Side-chain variants of a minibinder against a NifU C-terminal domain-containing protein

A glycine, the one residue with no side chain, lay among leucine, methionine and valine residues on a helical face of the target, with charged residues nearby. The target was the NIF system FeS cluster assembly NifU C-terminal domain-containing protein from Verrucomicrobiota, and the binder was a 76-residue minibinder. All structures and binding effects described here were predicted by computation, and none was measured in an experiment.

Target sequence: MNRRALTPKVRDALRQLASGPQDMRDDALLELINTELKKLPIEDITYVRDRVRFSCPPCPMVQSVVLMLDGLIEVKSLAL

Starting binder sequence: SLPAVIRRYFRRHGGNAELLKHLLKLAADEVERQGDNSAEARRDRALLRRLTRIAQAGISPAELARRVERALDEAQ

Backbone model:
């Protein structure tokens, strides 16, 4: 796992999900995926997904984030 | 393959239309990012357009599943 996947934007998002996931807007999540996460290799995206799953409360927003990252991982597998 | 990825994700997530739309957008963006003009890339784009129309049709979950599975079968 490469900690470089944890840019400032990603770290801030993880912190927000861990402490107040209901405050994260859907458009902010999509922007994070499109600007930070979509370009990462599968291994780094998997690391971020696991951090969300492990470190954040199990609520609908966190579940949605995990599902979206699962989708991104599946799509990246096509490039291989 | 793209049809296999879509089928696995759709089934794993209970045939959910909103998650399908999300996956289709990610897949379309990835295909465009690759910039491939091959016959396979063109078939993938066509499949993504077809599935997007199906996912947007406002049909029942049962009908959605039937149409998605048929489209994927025909693409393989």
């Amino acid at each position: 796992m490469n900690r470089r996947a944890l840019t400032p934007k990603v770290r801030d998002a993880l912190r927000q999900l861990a402490s107040g996931p209901q405050d994260m807007r859907d458009d902010a999540l999509l922007e994070l995926i499109n600007t930070e996460l979509k370009k990462l290799p599968i291994e780094d995206i998997t690391y971020v997904r696991d951090r969300v799953r492990f470190s954040c409360p199990p609520c609908p927003m966190v579940q949605s984030v995990v599902l979206m990252l699962d989708g991104l991982i599946e799509v990246k597998s096509l490039a291989l | 393959s793209l049809p296999a990825v879509i089928r696995r994700y759709f089934r794993r997530h209970g045939g959910n239309a909103e998650l399908l739309k999300h996956l289709l957008k990610l897949a379309a963006d990835e295909v465009e990012r690759q910039g491939d003009n091959s016959a396979e890339a063109r078939r993938d784009r066509a499949l993504l357009r077809r599935l997007t129309r199906i996912a947007q049709a406002g049909i029942s979950p049962a009908e959605l599943a039937r149409r998605v599975e048929r489209a994927l079968d025909e693409a393989q």

In the starting model, the binder's first helix ran along target L67, G71 (the glycine), E74 and L78, while its second helix met target K38, L67, M68, G71, L72 and V75. Each trial made one mutation in the parent sequence, meaning the best design up to that point, and was compared with it.

In trial 1, Y9->K in the first helix was predicted to diminish binding. The tyrosine had rested on target G71 and formed a hydrogen bond to the backbone of target L67. The lysine variant could not be placed reliably, so its contacts were unknown. A flexible, charged chain was plausibly a poor substitute for a ring over this largely nonpolar surface. The parent sequence was kept.

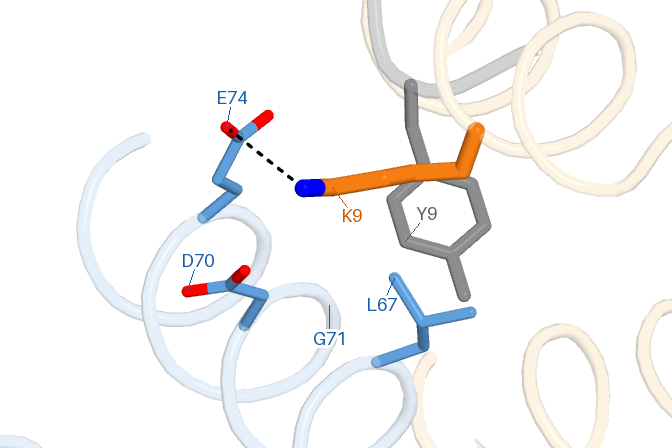
Y9->K is shown with the old side chain in gray, the new one in orange, and target L67, D70, G71 and E74 in blue. These views use one predicted model apiece and draw its polar contacts as dashes; the description keeps to bonds found in a majority of the models.

Trial 2 made H13->S, one turn further along, and the variant was predicted to bind much more tightly. The histidine had packed against target L67, which the serine only grazed. Binder Y9 lost its backbone hydrogen bond, but both it and binder R12 now packed against L67, and binder A27 reached target V75. Removing the ring may have let the neighboring side chains settle more closely onto the target. This variant became the parent sequence.

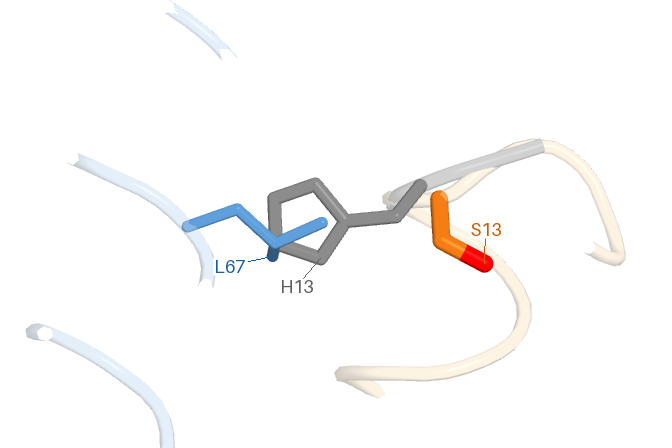
H13->S is shown beside target L67, with the old binder laid onto the new pose.

H22->G, in the second helix, was predicted to be tolerated in trial 3. The histidine had lain against target L30 and M68, and glycine kept only marginal contact with either. Since losing the entire side chain made little difference, this packing seemed to contribute little on balance. The mutation was not carried forward.

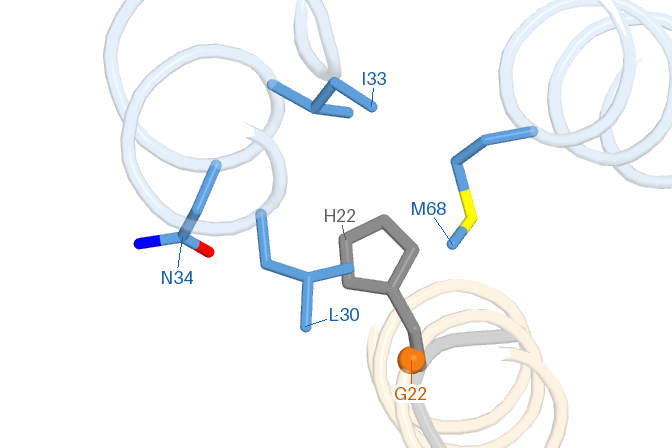
H22->G is shown with target L30, I33, N34 and M68.

At the same position, H22->F left predicted binding about unchanged in trial 4. Phenylalanine kept the contacts with target L30 and M68 and added target I33. Elsewhere, binder Y9 regained its hydrogen bond, and binder L19 and L26 picked up target L67 and V75, respectively. However, binder A27 and Q34 lost their packing against target V75 and A79, and the salt bridge from binder E30 to target K76 disappeared. These changes may have cancelled out, and histidine was retained.

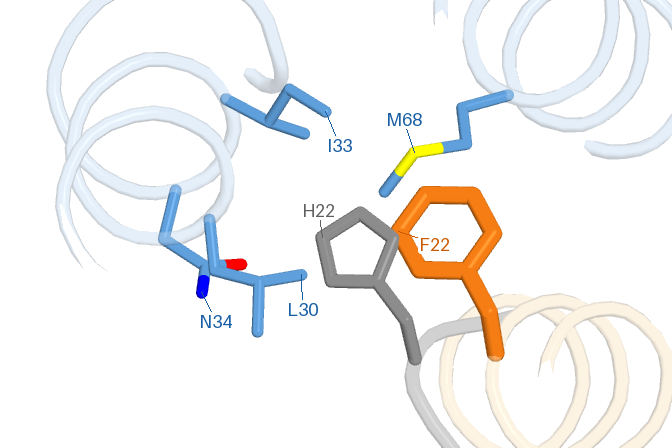
H22->F is shown with target L30, I33, N34 and M68.

Trial 5 introduced L2->A at the start of the first helix, which was predicted to destabilize the complex severely. The leucine had packed against target L78, whereas alanine scarcely reached it. The size of the loss suggested that this pairing of leucines, which would shield nonpolar surface from water, anchored one end of the interface. Leucine stayed.

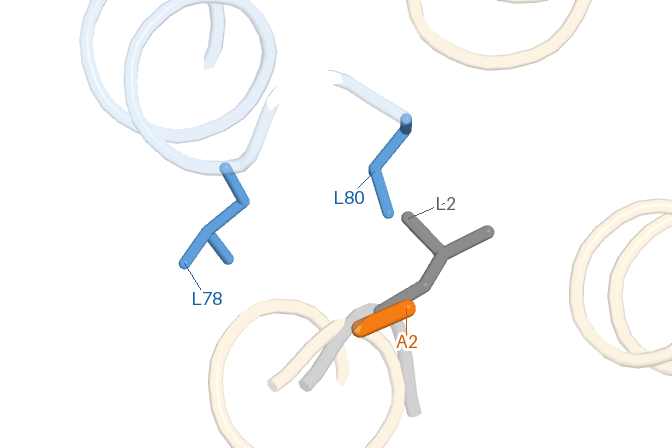
L2->A is shown near target L78 and L80.

In trial 6, E30->D in the second helix was predicted to be neutral. The glutamate had contacted target V75 and formed a salt bridge with target K76. Aspartate, shorter by one methylene group, kept the packing but lost the bridge, which therefore appeared dispensable in this setting. The parent sequence did not change.

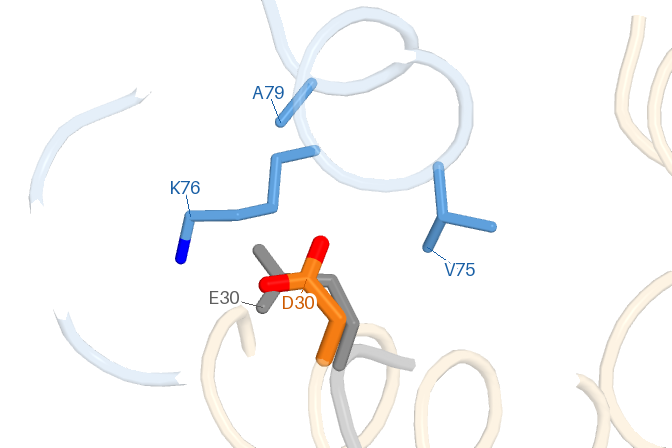
E30->D is shown with target V75, K76 and A79.

The L26->K variant of trial 7 was predicted to bind far more weakly and was set aside. From the middle of the second helix, the leucine had packed against target K38 and L72. No dependable arrangement of the complex emerged with lysine, so any explanation was tentative. A positive charge would probably have suited neither the nonpolar L72 nor the similarly charged K38.

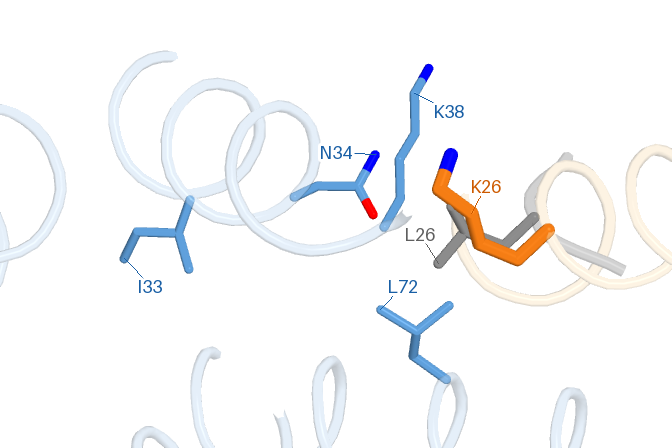
L26->K is shown with target I33, N34, K38 and L72.

Trial 8 placed S1->F at the binder's amino terminus, where it was predicted to be highly damaging. Like the serine, the phenylalanine made only glancing contact with target L78, so its ring found little to cover. Binder D29 gained packing against target K38, while binder E30 lost its salt bridge to target K76. These small shifts did not explain so large an effect. Serine was kept.

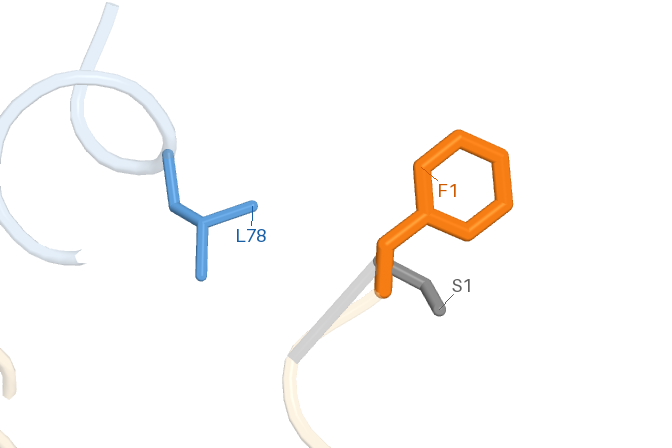
S1->F is shown beside target L78.

With D29->T in trial 9, the binder was predicted to bind about as tightly as the parent sequence. This second-helix aspartate had formed a salt bridge with target K38, and threonine packed against the same lysine instead. Either the packing compensated, or the charge pair was worth little, as is common where water competes for both partners. The mutation was not adopted.

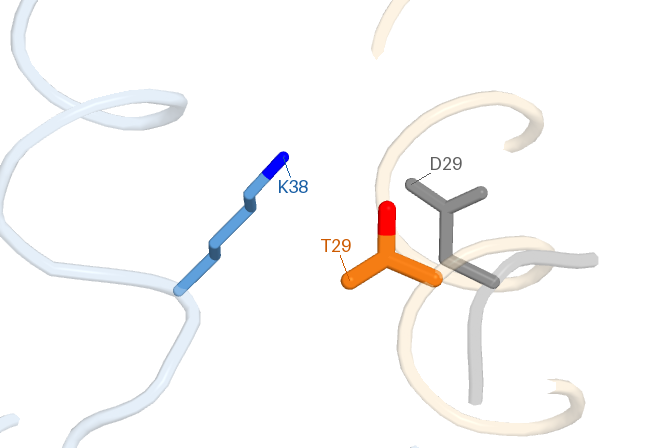
D29->T is shown beside target K38.

In trial 10, S13->D was predicted to diminish binding sharply. Aspartate pressed against target L67, which serine had only brushed, and binder Y9 gained packing against target D70 and a hydrogen bond to target E74. The added contacts were apparently outweighed, perhaps by the cost of stripping water from a carboxylate beside a leucine. Serine remained in the parent sequence.

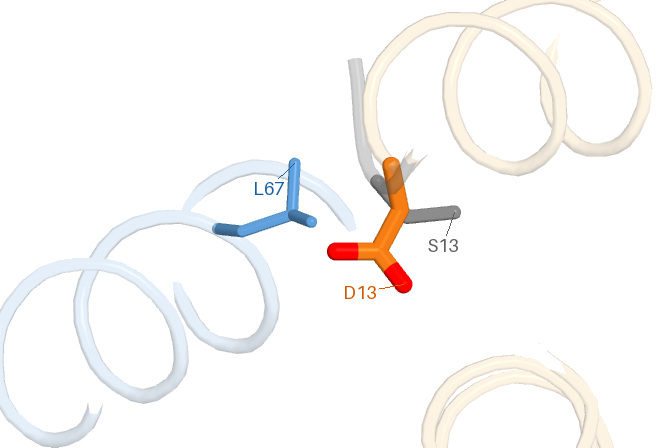
S13->D is shown beside target L67.

V5->L, in the first helix, was predicted to destabilize the complex in trial 11. Valine had packed against target E74 and L78, and leucine extended this to target V75. At the same time, binder A27 lost its contact with V75 and binder E30 its salt bridge with target K76. The longer side chain may have reached V75 at the expense of the second helix, and it was not retained.

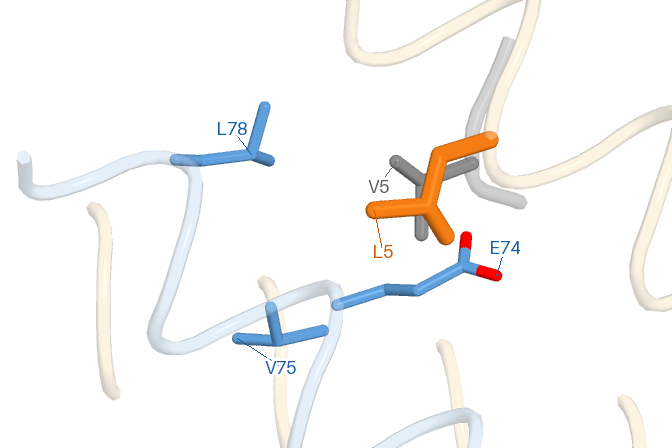
V5->L is shown with target E74, V75 and L78.

Trial 12 tested S13->N, and the variant was predicted to bind more weakly. Asparagine and serine both barely met target L67, so the contacts offered no explanation. Histidine, aspartate and asparagine had nevertheless all fared worse than serine, which was consistent with a preference for a small side chain here. The parent sequence stood.

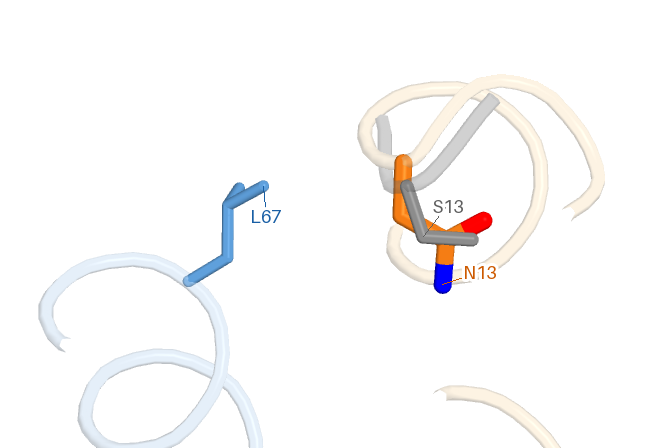
S13->N is shown beside target L67.

In trial 13, L26->H was predicted to be damaging. Leucine had lain against target K38 and L72. Histidine kept L72 but exchanged K38 for target N34, with which it both packed and formed a hydrogen bond. Together with the lysine result, this suggested that a nonpolar side chain against L72 was worth more than an added polar interaction. Leucine was again kept.

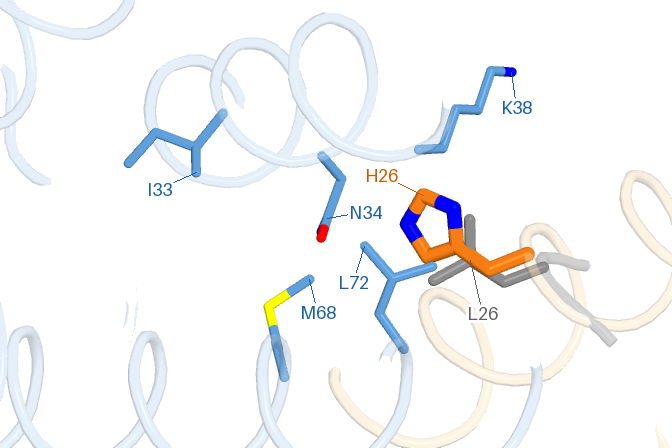
L26->H is shown with target I33, N34, K38, M68 and L72.

The S1->I mutation of trial 14 was predicted to diminish binding greatly and was discarded. Isoleucine, like serine, hardly touched target L78, and binder V5 lost its own packing against that residue. Both bulky, nonpolar replacements had thus been costly. Serine often caps the start of a helix, and losing such a cap could account for both results, although the contacts did not establish this.

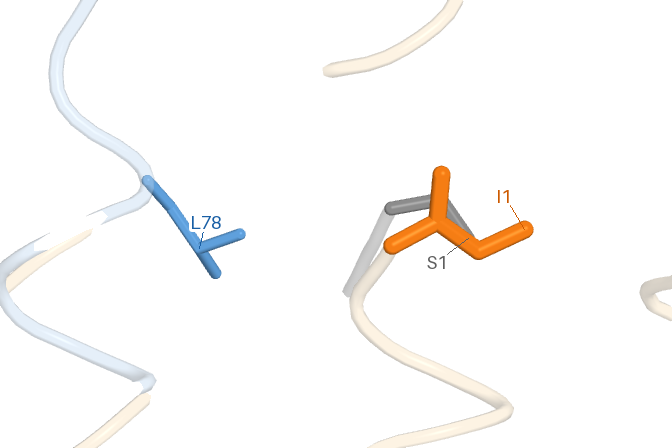
S1->I is shown beside target L78.

Trial 15 made L2->W, giving a variant predicted to bind more weakly. Tryptophan kept the leucine's contact with target L78 and added target V75. Binder Y9 and H22 gained hydrogen bonds to the target backbone, and binder L19 met target L67. However, binder V5, R12 and A27 lost their packing against target E74, L67 and V75, respectively. The large ring appeared to have shifted the fit of both helices, and the parent sequence was left as it was.

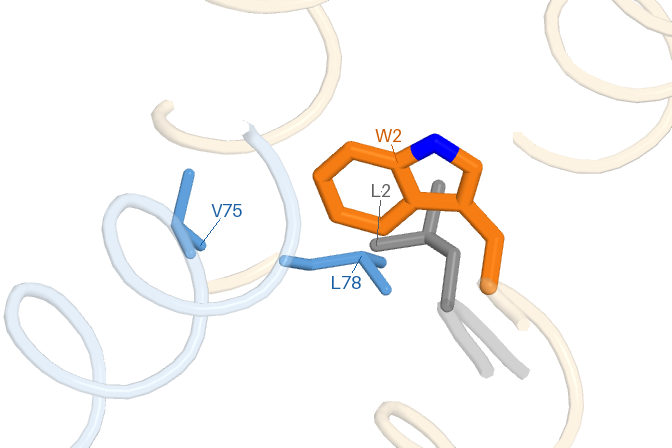
L2->W is shown with target V75 and L78.

In trial 16, Y9->F was predicted to boost binding. In the parent sequence, the tyrosine had packed against target L67 and G71, without the backbone hydrogen bond it made in the starting design. Phenylalanine packed against target L67 and M68. Removing a hydroxyl group that lacked a partner on the target probably let the ring sit more favorably against these nonpolar side chains. The variant, carrying H13->S + Y9->F, became the parent sequence.

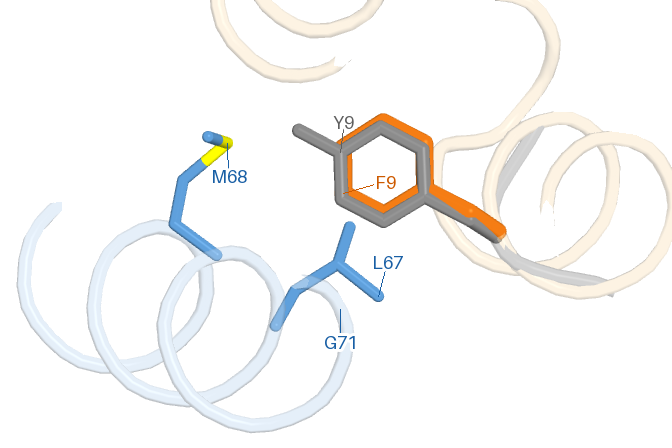
Y9->F is shown with target L67, M68 and G71.

L23->I, in the second helix, was predicted to be tolerated in trial 17. Leucine had covered target G71, and isoleucine did so while also reaching target M68. The two equally sized nonpolar side chains seemed to fill the space over the glycine comparably well. With no clear gain, the mutation was not carried forward.

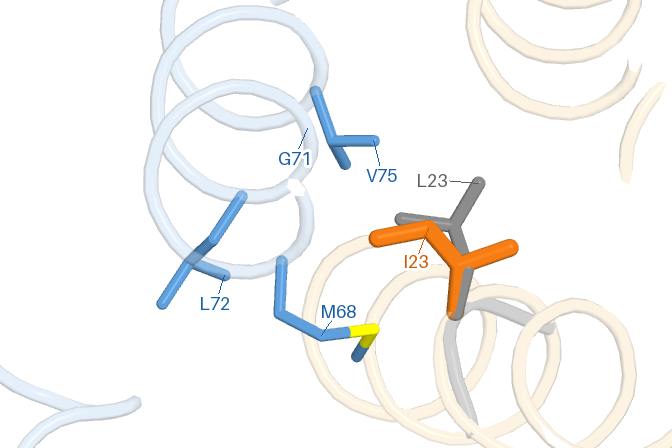
L23->I is shown with target M68, G71, L72 and V75.

Trial 18 introduced V5->I, with no appreciable change in predicted binding. Isoleucine kept the valine's contacts with target E74 and L78 and added target V75, as leucine had, but this time no contacts were lost elsewhere. The position may have favored the beta-branched shape shared by valine and isoleucine, although leucine had been tested in a different parent sequence. Valine was retained.

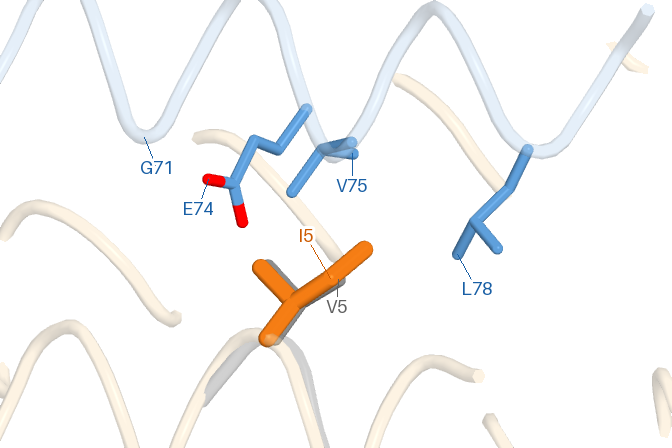
V5->I is shown with target G71, E74, V75 and L78.

In trial 19, E30->D was made in the parent sequence containing F9 and was again predicted to be neutral. Glutamate had packed against target V75 and K76 and formed a salt bridge with the latter. Aspartate lost the K76 packing but kept V75 and, on this occasion, the bridge. Similar outcomes with and without the bridge suggested that it mattered little, and glutamate stayed.

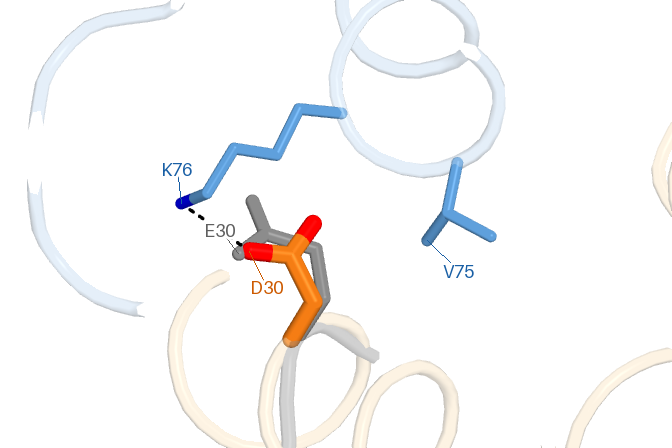
E30->D is shown with target V75 and K76.

The best design overall was that of trial 16, which carried H13->S + Y9->F. It was predicted to bind much more tightly than the starting design, and its interface was modelled with confidence.

Final binder sequence: SLPAVIRRFFRRSGGNAELLKHLLKLAADEVERQGDNSAEARRDRALLRRLTRIAQAGISPAELARRVERALDEAQ

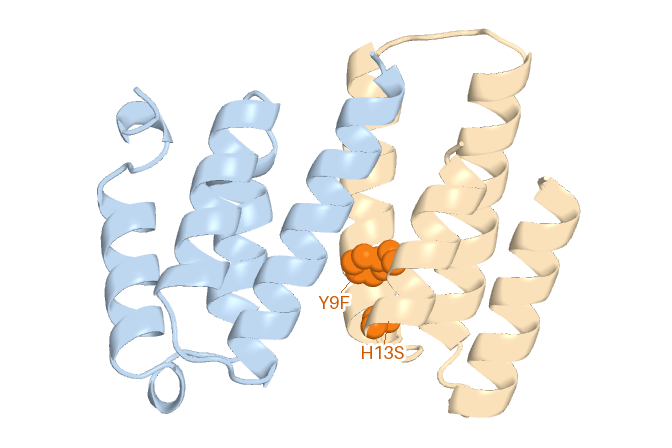
The whole final complex is shown with the target in pale blue, the binder in pale orange, and the side chains introduced by H13->S + Y9->F as orange spheres.

Taken together, the predictions favored a binder that covered the target's nonpolar strip from L67 and M68, across G71 and L72, to V75 and L78 with hydrophobic side chains of matching size. On the binder's first helix, this meant leucine at position 2 against target L78, valine or isoleucine at position 5, and phenylalanine at position 9 against target L67 and M68. Small, uncharged serine was preferred at position 13, where it gave the largest predicted gain, and at position 1. On the second helix, the predictions favored leucine at position 26 against target L72 and accepted leucine or isoleucine at position 23 over the glycine.

Binder positions 22, 29 and 30 tolerated the replacements tried, even when packing or a salt bridge was lost. Binder R8 and R12 paired with target E74 and D70 in the final model, but their importance was not tested. The predictions disfavored lysine at position 9, lysine or histidine at 26, larger or charged residues at 13, bulky nonpolar residues at 1, leucine at 5, and a much smaller or larger side chain at 2. An added contact was not in itself a sign of tighter predicted binding, particularly when it brought a charge against nonpolar surface or came with lost packing elsewhere.